Antibody design against the SSB domain of Arabidopsis OSB2

A protein surface that mixes aromatic rings, charged groups and small polar residues poses a double problem: a binder has to cover the nonpolar parts while replacing the hydrogen bonds that buried polar groups would otherwise make with water. The site studied here was such a surface, formed mostly by β-strands on the SSB domain of the chloroplast protein OSB2 from Arabidopsis thaliana. The binder was an antibody Fv. All structures and outcomes below were computed with a structural model and remain plausible but untested predictions.

Target sequence: VANWVNLIGFVDQPVQFEASSDGKFWAGTVISQRSASDSSGFWIPIIFEGDLAKTAARYVSKDDQIHVSGKLFIDSPPPNMTYAQANVQVLVQNLNFIQ

Starting Fv: VH: EVQLVESGGGLVQPGGSLRLSCAASGFDFSKNAMNWVRQAPGKGLEWVGEIRPKEVGDTTHYAESVKGRFTISRDDSKNSLYLQMNSLKTEDTAVYYCARLLLDFTGGRVPQRFLDPWGQGTTVTVSS VL: DIVMTQTPLSLSVTPGQPASISCKSSQSLLNFFGQLLLNWVLQKPGQSPQRLIYEASNRASGVPDRFSGSGSGTDFTLKISRVEAEDVGVYYCMQSYDGKTFGQGTKLEIK

Predicted complex (target, then binder):
Amino acid sequence: VANWVNLIGFVDQPVQFEASSDGKFWAGTVISQRSASDSSGFWIPIIFEGDLAKTAARYVSKDDQIHVSGKLFIDSPPPNMTYAQANVQVLVQNLNFIQ
Amino acid sequence: EVQLVESGGGLVQPGGSLRLSCAASGFDFSKNAMNWVRQAPGKGLEWVGEIRPKEVGDTTHYAESVKGRFTISRDDSKNSLYLQMNSLKTEDTAVYYCARLLLDFTGGRVPQRFLDPWGQGTTVTVSS
Amino acid sequence: DIVMTQTPLSLSVTPGQPASISCKSSQSLLNFFGQLLLNWVLQKPGQSPQRLIYEASNRASGVPDRFSGSGSGTDFTLKISRVEAEDVGVYYCMQSYDGKTFGQGTKLEIK
Repeated sequence: VANWVNLIGFVDQPVQFEASSDGKFWAGTVISQRSASDSSGFWIPIIFEGDLAKTAARYVSKDDQIHVSGKLFIDSPPPNMTYAQANVQVLVQNLNFIQ
Repeated sequence: EVQLVESGGGLVQPGGSLRLSCAASGFDFSKNAMNWVRQAPGKGLEWVGEIRPKEVGDTTHYAESVKGRFTISRDDSKNSLYLQMNSLKTEDTAVYYCARLLLDFTGGRVPQRFLDPWGQGTTVTVSS
Repeated sequence: DIVMTQTPLSLSVTPGQPASISCKSSQSLLNFFGQLLLNWVLQKPGQSPQRLIYEASNRASGVPDRFSGSGSGTDFTLKISRVEAEDVGVYYCMQSYDGKTFGQGTKLEIK
């Protein structure tokens, strides 16, 4: 089964970066398909792991335009929901800077 | 076992300076963000600031009450966190704790985070 | 800075009875990952602070199930279903959305 997305968007929040006590690295942010002035736009959460998390934490800033490619992940919906609501996230495998 | 031990507290006059240390053991200090939190006598907890790992530029973030007067630094070769306090005021009198930012990935790919462990604290008294 | 306001500031409870502590933030603590960046910390008498609840509702390891947290956006609650003598101390909420800010603390005492 293919699970691959390519997105170009603007970084909407400063990158959050964390390392665990066992040396795992995680970083996360959200990219927007539209600028902050577009009330109809939507955002996609993106996650970086390992060395890419360190790269994102160091070099990705709010308002940068980036290309990301990777895999979609959808969290399980909360219990007792009659209609599934899920947070869609991209686990980034490739990151490129635009501009 | 994971331990954080603060030192360097003492009595200082207003306008003076003091440098606190936090010695870390039992974990890979270089990979963790570290925090300072203080507690004035008989008062609640107040976050002072945070420093990120050196691998990502060891950037710092401070509470407004200490910005410009306090500087957080780290020395990963010594597993040590520092708080340089300048232009001290009587309002800076407190027990100063260091704390590690701990991540928990049990809930999935986005970690949950909290301060754990906390050290035992070192007392700073600013009075004339 | 994000302001955190706790009520009540002091609470005296008969053993075995419930307790409830409120924490309100000056802005939403919900991030784009669906996490509520609100923690609860307990400082027992003479001790360093210790973790209690993270992300508004998740108990830290070793925390009894009589502790529960809830909330949405700006309004958060910590409940203790049956207060025990070991629960005495000061309870703080803390936001971790932008920097960190503690509430004023709620001192829990046994009647």

Numbering is sequential along each chain and follows no antibody scheme. Antibody residues are marked heavy or light, and all others belong to the target. Each candidate was built on and compared with the baseline, the best design up to that point.

1. Heavy Arg52→Leu was computed to be unfavorable. In CDR-H2, the arginine had only grazed target Phe17 and Ala57, and with leucine the complex could not be modelled reliably. Such slight contacts did not explain the result, though the charge or a role in supporting the loop may have mattered. The starting design remained the baseline.

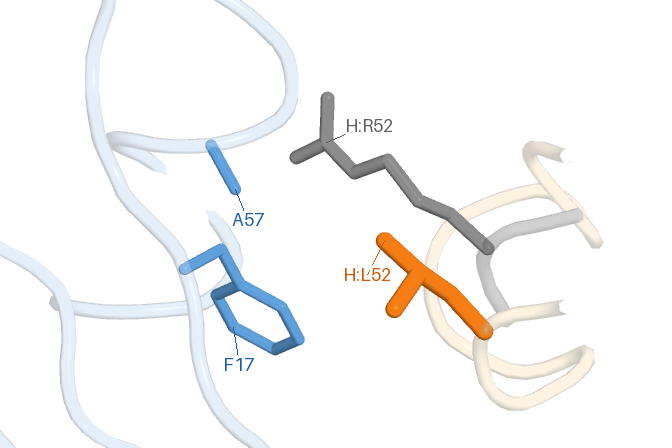
Heavy Arg52→Leu near target Phe17 and Ala57, with the old side chain in gray, the new one in orange and target residues in blue. In every panel, a dashed line is a polar contact in that particular model; the text goes by what most predictions agree on, which may be fewer bonds.

2. Heavy Arg113→His ranked lower and was dropped. This CDR-H3 arginine had formed a salt bridge with target Glu18. Histidine is shorter and mostly uncharged, making it a poor substitute in an ion pair, but there was no dependable structure to show whether that caused the decline.

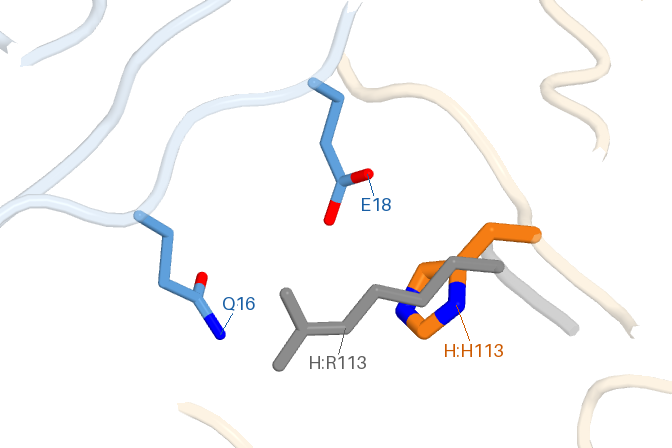
Heavy Arg113→His beside target Gln16 and Glu18.

3. With heavy Arg113→Ala, predicted binding was essentially unchanged. Alanine gave up the salt bridge and scarcely reached Glu18, while heavy Arg52 gained a hydrogen bond to the backbone of Ala57. The bridge therefore seemed dispensable or readily offset, and the previous penalty probably reflected something about histidine itself. The baseline kept its arginine.

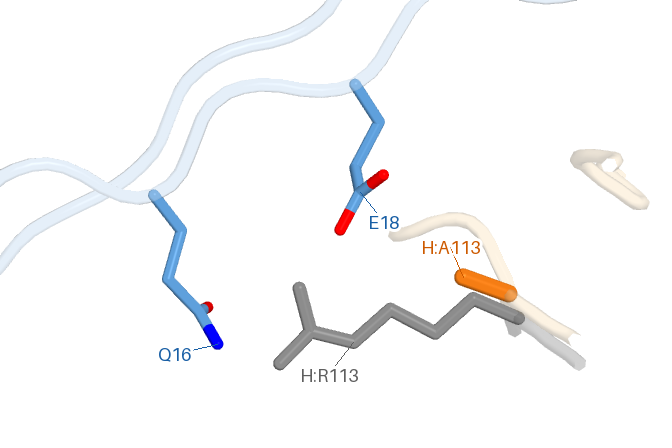
Heavy Arg113→Ala beside target Gln16 and Glu18.

4. Heavy Val56→Leu / heavy Val110→Pro / light Phe32→Met was expected to enhance affinity and became the baseline. In CDR-H2, heavy Leu56 lay against Phe17 and Glu18, whereas valine had met Phe17, Lys54 and Ala57. In CDR-H3, heavy Pro110 kept valine's contact with Trp26 but not with Ile47. In CDR-L1, light Met32 stayed on Gln13 and Val30 and exchanged Trp43 for Thr29. The antibody also shifted on the target: heavy Glu55 lost its salt bridge to Lys54, and heavy Lys31 left Phe25. In return, heavy Arg52 paired with Glu18, and Ser21 made hydrogen bonds with heavy Asn32 and the backbone of heavy Leu103. The new placement may have supplied the gain, but no single change could be credited.

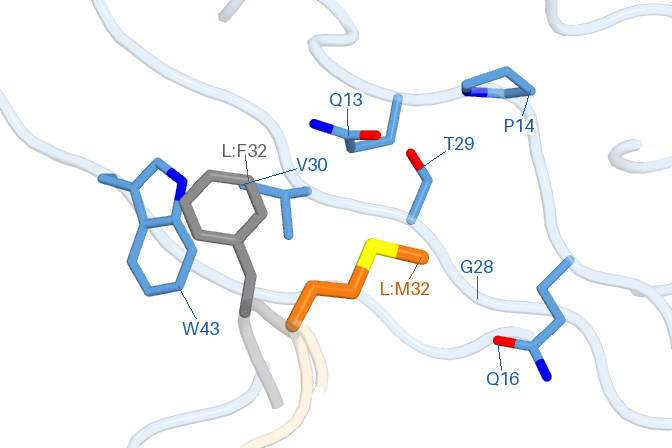
Light Phe32→Met among target Gln13, Thr29, Val30 and Trp43.

5. Heavy Leu103→Ser improved predicted binding and was carried forward. The CDR-H3 leucine had rested against Glu18 while its backbone bonded to Ser21. Serine preserved those backbone bonds, sat against Ser20 and added a hydrogen bond to the backbone of Ala19. A small hydroxyl side chain probably suited this polar stretch, where a strand runs into a loop, better than a hydrocarbon next to a carboxylate.

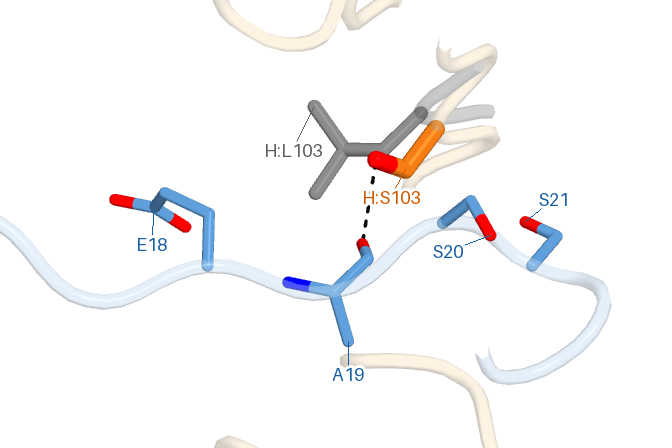
Heavy Leu103→Ser along target Glu18, Ala19, Ser20 and Ser21.

6. Heavy Phe105→Tyr / heavy Pro111→Val / light Phe33→Ile ranked far lower and was discarded. All three original residues had touched Trp26. In CDR-H3, heavy Phe105 also met Ser20 and Lys24, and heavy Pro111 met Glu18, while light Phe33 of CDR-L1 covered Gly28, Thr29, Pro45 and Ile47. The candidate gave no trustworthy arrangement of the complex. Reshaping several neighbors of the same tryptophan may have spoiled the fit, although their effects could not be separated.

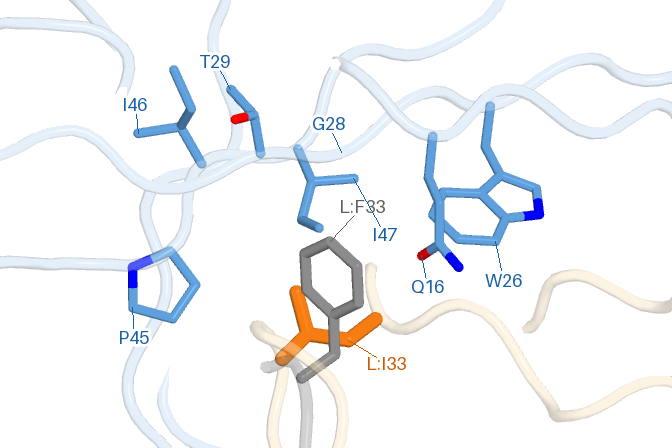
Light Phe33→Ile with target Trp26, Gly28, Thr29, Pro45 and Ile47.

7. Heavy Gly108→Leu / heavy Arg113→Lys / light Phe33→Thr was computed to be strongly unfavorable, and the baseline stood. Of the patch that phenylalanine had covered, light Thr33 reached only Trp26. In CDR-H3, heavy Leu108 touched Phe73 and Leu91, and its backbone bonded to Trp26 instead of Glu49, while neighboring heavy Arg109 lost contact with Phe73. Heavy Lys113 maintained the salt bridge to Glu18. Loss of the broad, flat ring was a plausible cause, but replacing a flexible glycine could also have strained the loop.

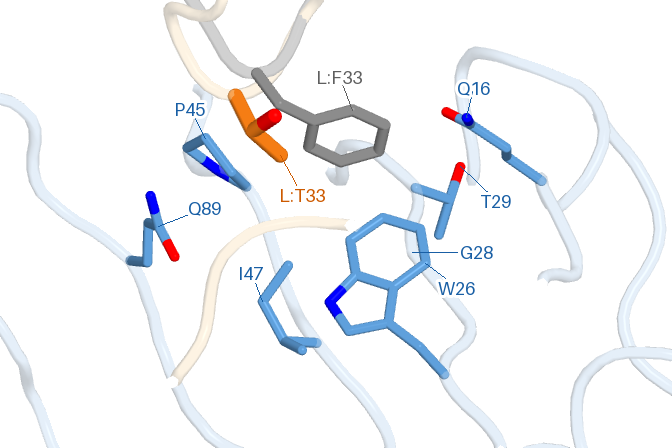
Light Phe33→Thr with target Trp26, Gly28, Thr29, Pro45 and Ile47.

8. Heavy Pro111→Arg ranked about level with the baseline and was not adopted. Proline had lain against Glu18 and Trp26, whereas arginine found no lasting partner. Heavy Leu101 and heavy Ser103 gained hydrogen bonds to Ser21, as the bonds from heavy Ser103 to Ala19 and from heavy Gly108 to Glu49 disappeared. These exchanges may have cancelled out, and the proline's contacts appeared not to be essential.

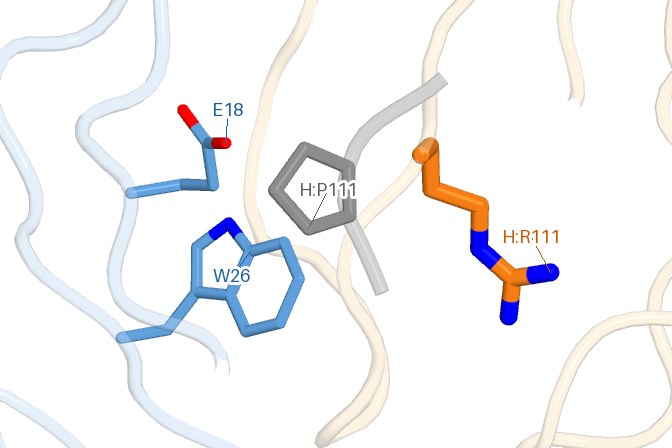
Heavy Pro111→Arg near target Glu18 and Trp26.

9. Heavy Ser103→Glu / light Met32→Lys / light Gly99→Leu was expected to reduce affinity and was set aside. Heavy Glu103 retained the backbone bonds to Ser21, but it lost the bond to Ala19 and brought a negative charge close to Glu18. Light Lys32 kept Val30 and lost Gln13, while light position 99, in CDR-L3, had no persistent target contact before or after. Charge repulsion was a likely contributor, though it was not tested alone, and new bonds from the antibody backbone to Asn87 and Gln89 did not make up the deficit.

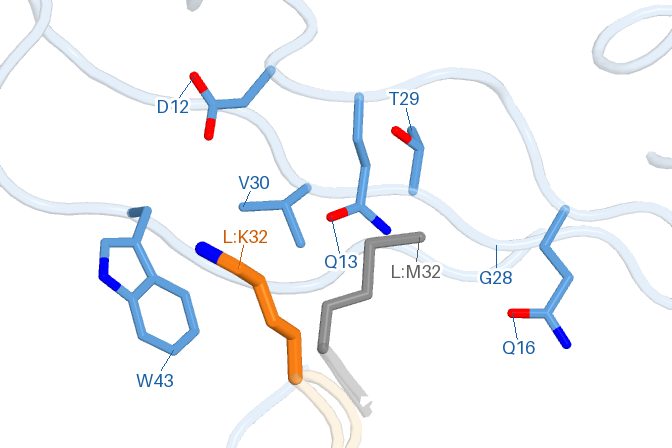
Light Met32→Lys among target Asp12, Gln13, Thr29 and Val30.

10. Light Met32→Ile was computed to be roughly neutral, so methionine stayed. The branched side chain held on to Val30 but let go of Gln13. Elsewhere, heavy Arg109 and heavy Pro110 lost interactions with Trp26, while the CDR-L1 backbone gained bonds to Asn87 and Gln89. Either nonpolar side chain seemed adequate beside Val30.

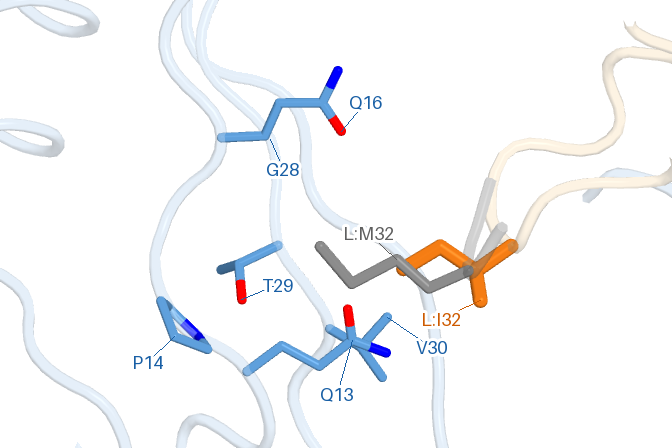
Light Met32→Ile among target Gln13, Thr29 and Val30.

11. With heavy Gly108→Val / heavy Pro111→Trp / heavy Arg113→His, predicted binding was sharply reduced, and none of the changes was kept. The original residues had provided, respectively, a backbone bond to Glu49, contact with Glu18 and Trp26, and a salt bridge to Glu18. The new complex was too uncertain to interpret. Added bulk may have distorted CDR-H3, and the histidine had already been unfavorable alone in the starting design.

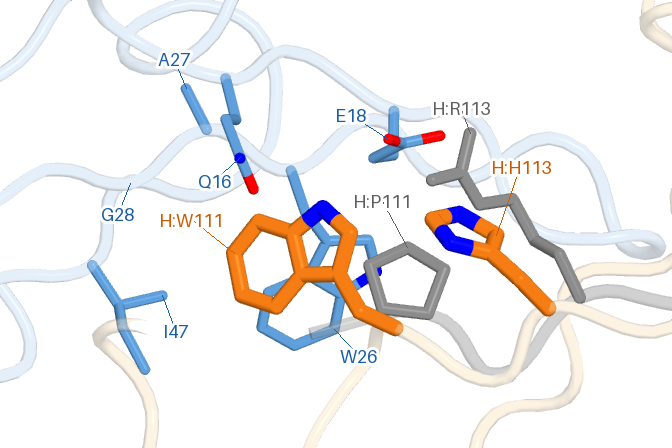
Heavy Pro111→Trp / heavy Arg113→His near target Gln16, Glu18, Trp26 and Ile47.

12. Heavy Arg113→Ala, made on the baseline from candidate 5, ranked slightly higher and was adopted. The salt bridge to Glu18 vanished, and alanine made no consistent contact of its own, so the contacts did not directly explain the gain. Since candidate 4, heavy Arg52 had also paired with Glu18, which may have made a second arginine redundant. That would fit the small difference from the neutral result in candidate 3.

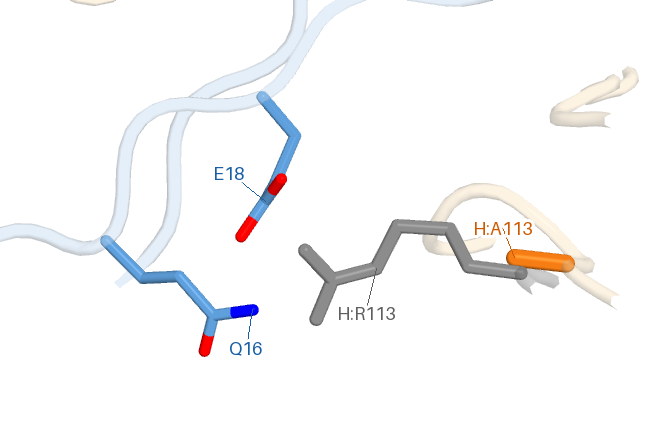
Heavy Arg113→Ala with target Gln16 and Glu18.

13. Heavy Leu102→Tyr left predicted binding about the same, and leucine was retained. The CDR-H3 tyrosine leaned on Ser21, which leucine had only brushed. The loop's backbone gained bonds to Lys24 and Trp26, while heavy Ser103 lost contact with Ser20. The extra contact brought no clear benefit, perhaps because a serine offers a ring little nonpolar surface.

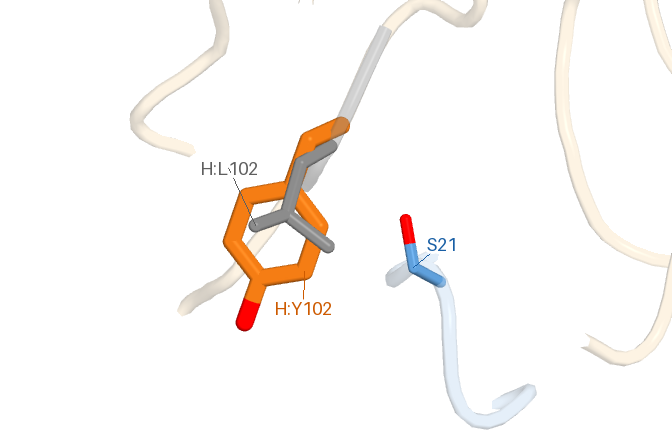
Heavy Leu102→Tyr next to target Ser21.

14. Heavy Leu101→Ala / heavy Arg109→Trp / light Gly34→Thr ranked much lower and was rejected. Heavy Arg109 had formed a salt bridge with Asp75, rested on Phe73 and bonded through its backbone to Trp26. Heavy Leu101 and light Gly34 had made only glancing contact with Ser21 and Asn87, respectively. Tryptophan cannot reproduce the ion pair, which made it a suspect, but no reliable structure emerged, and the other changes could have altered the shapes of CDR-H3 and CDR-L1.

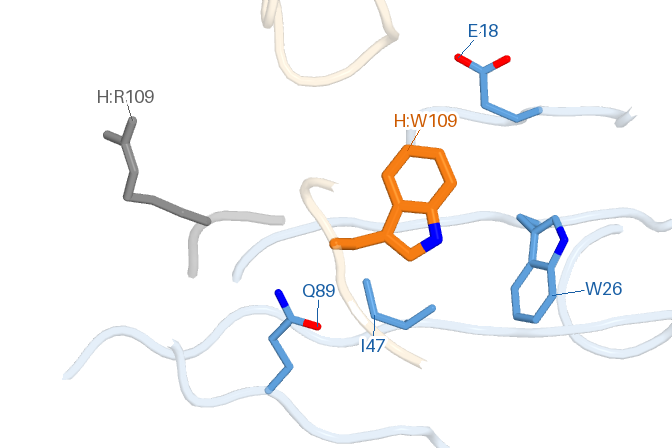
Heavy Arg109→Trp near target Glu18, Trp26, Ile47 and Gln89, with the old binder overlaid on the new pose.

The best design overall was candidate 12, which carried heavy Val56→Leu / heavy Leu103→Ser / heavy Val110→Pro / heavy Arg113→Ala / light Phe32→Met. It ranked far higher than the starting design, and its interface was predicted with moderate confidence.

Final Fv: VH: EVQLVESGGGLVQPGGSLRLSCAASGFDFSKNAMNWVRQAPGKGLEWVGEIRPKELGDTTHYAESVKGRFTISRDDSKNSLYLQMNSLKTEDTAVYYCARLLSDFTGGRPPQAFLDPWGQGTTVTVSS VL: DIVMTQTPLSLSVTPGQPASISCKSSQSLLNMFGQLLLNWVLQKPGQSPQRLIYEASNRASGVPDRFSGSGSGTDFTLKISRVEAEDVGVYYCMQSYDGKTFGQGTKLEIK

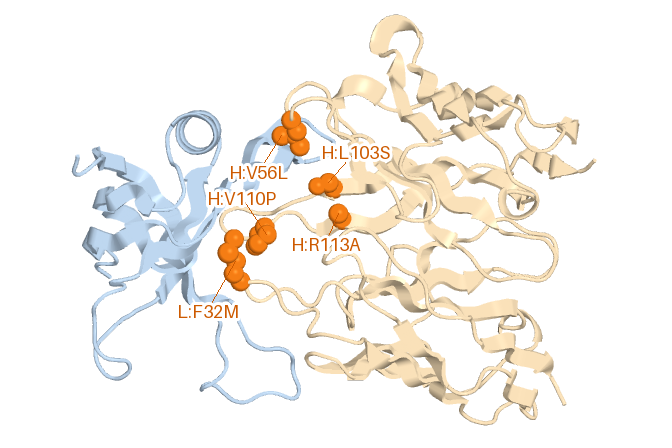
The whole final complex, with the target in pale blue, the binder in pale orange and the side chains that differ from the start as orange spheres.

The predictions favored a binder that surrounded target Trp26 with nonpolar rings. Light Phe33 spanned the patch from Trp26 to Pro45 and Ile47, joined at the tryptophan by heavy Phe105 and heavy Pro110. Medium-sized nonpolar side chains suited the flanks: leucine at heavy 56 against Phe17, and methionine or isoleucine at light 32 against Val30.

On the polar parts of the site, the clearest preference was for a small hydrogen-bonding side chain, serine, at heavy 103, which held the Ala19 to Ser21 stretch together with heavy Asn32. The favored design also placed arginine at heavy 52 opposite Glu18 and at heavy 109 opposite Asp75. Alanine sufficed at heavy 113, while heavy 102 accepted tyrosine and heavy 111 accepted arginine without benefit.

The predictions argued directly against leucine at heavy 52 and histidine at heavy 113. Less firmly, because these changes came only in combinations, they favored avoiding a negative charge at heavy 103, a larger residue in place of heavy Gly108, and the loss of either the charge of heavy Arg109 or the ring of light Phe33.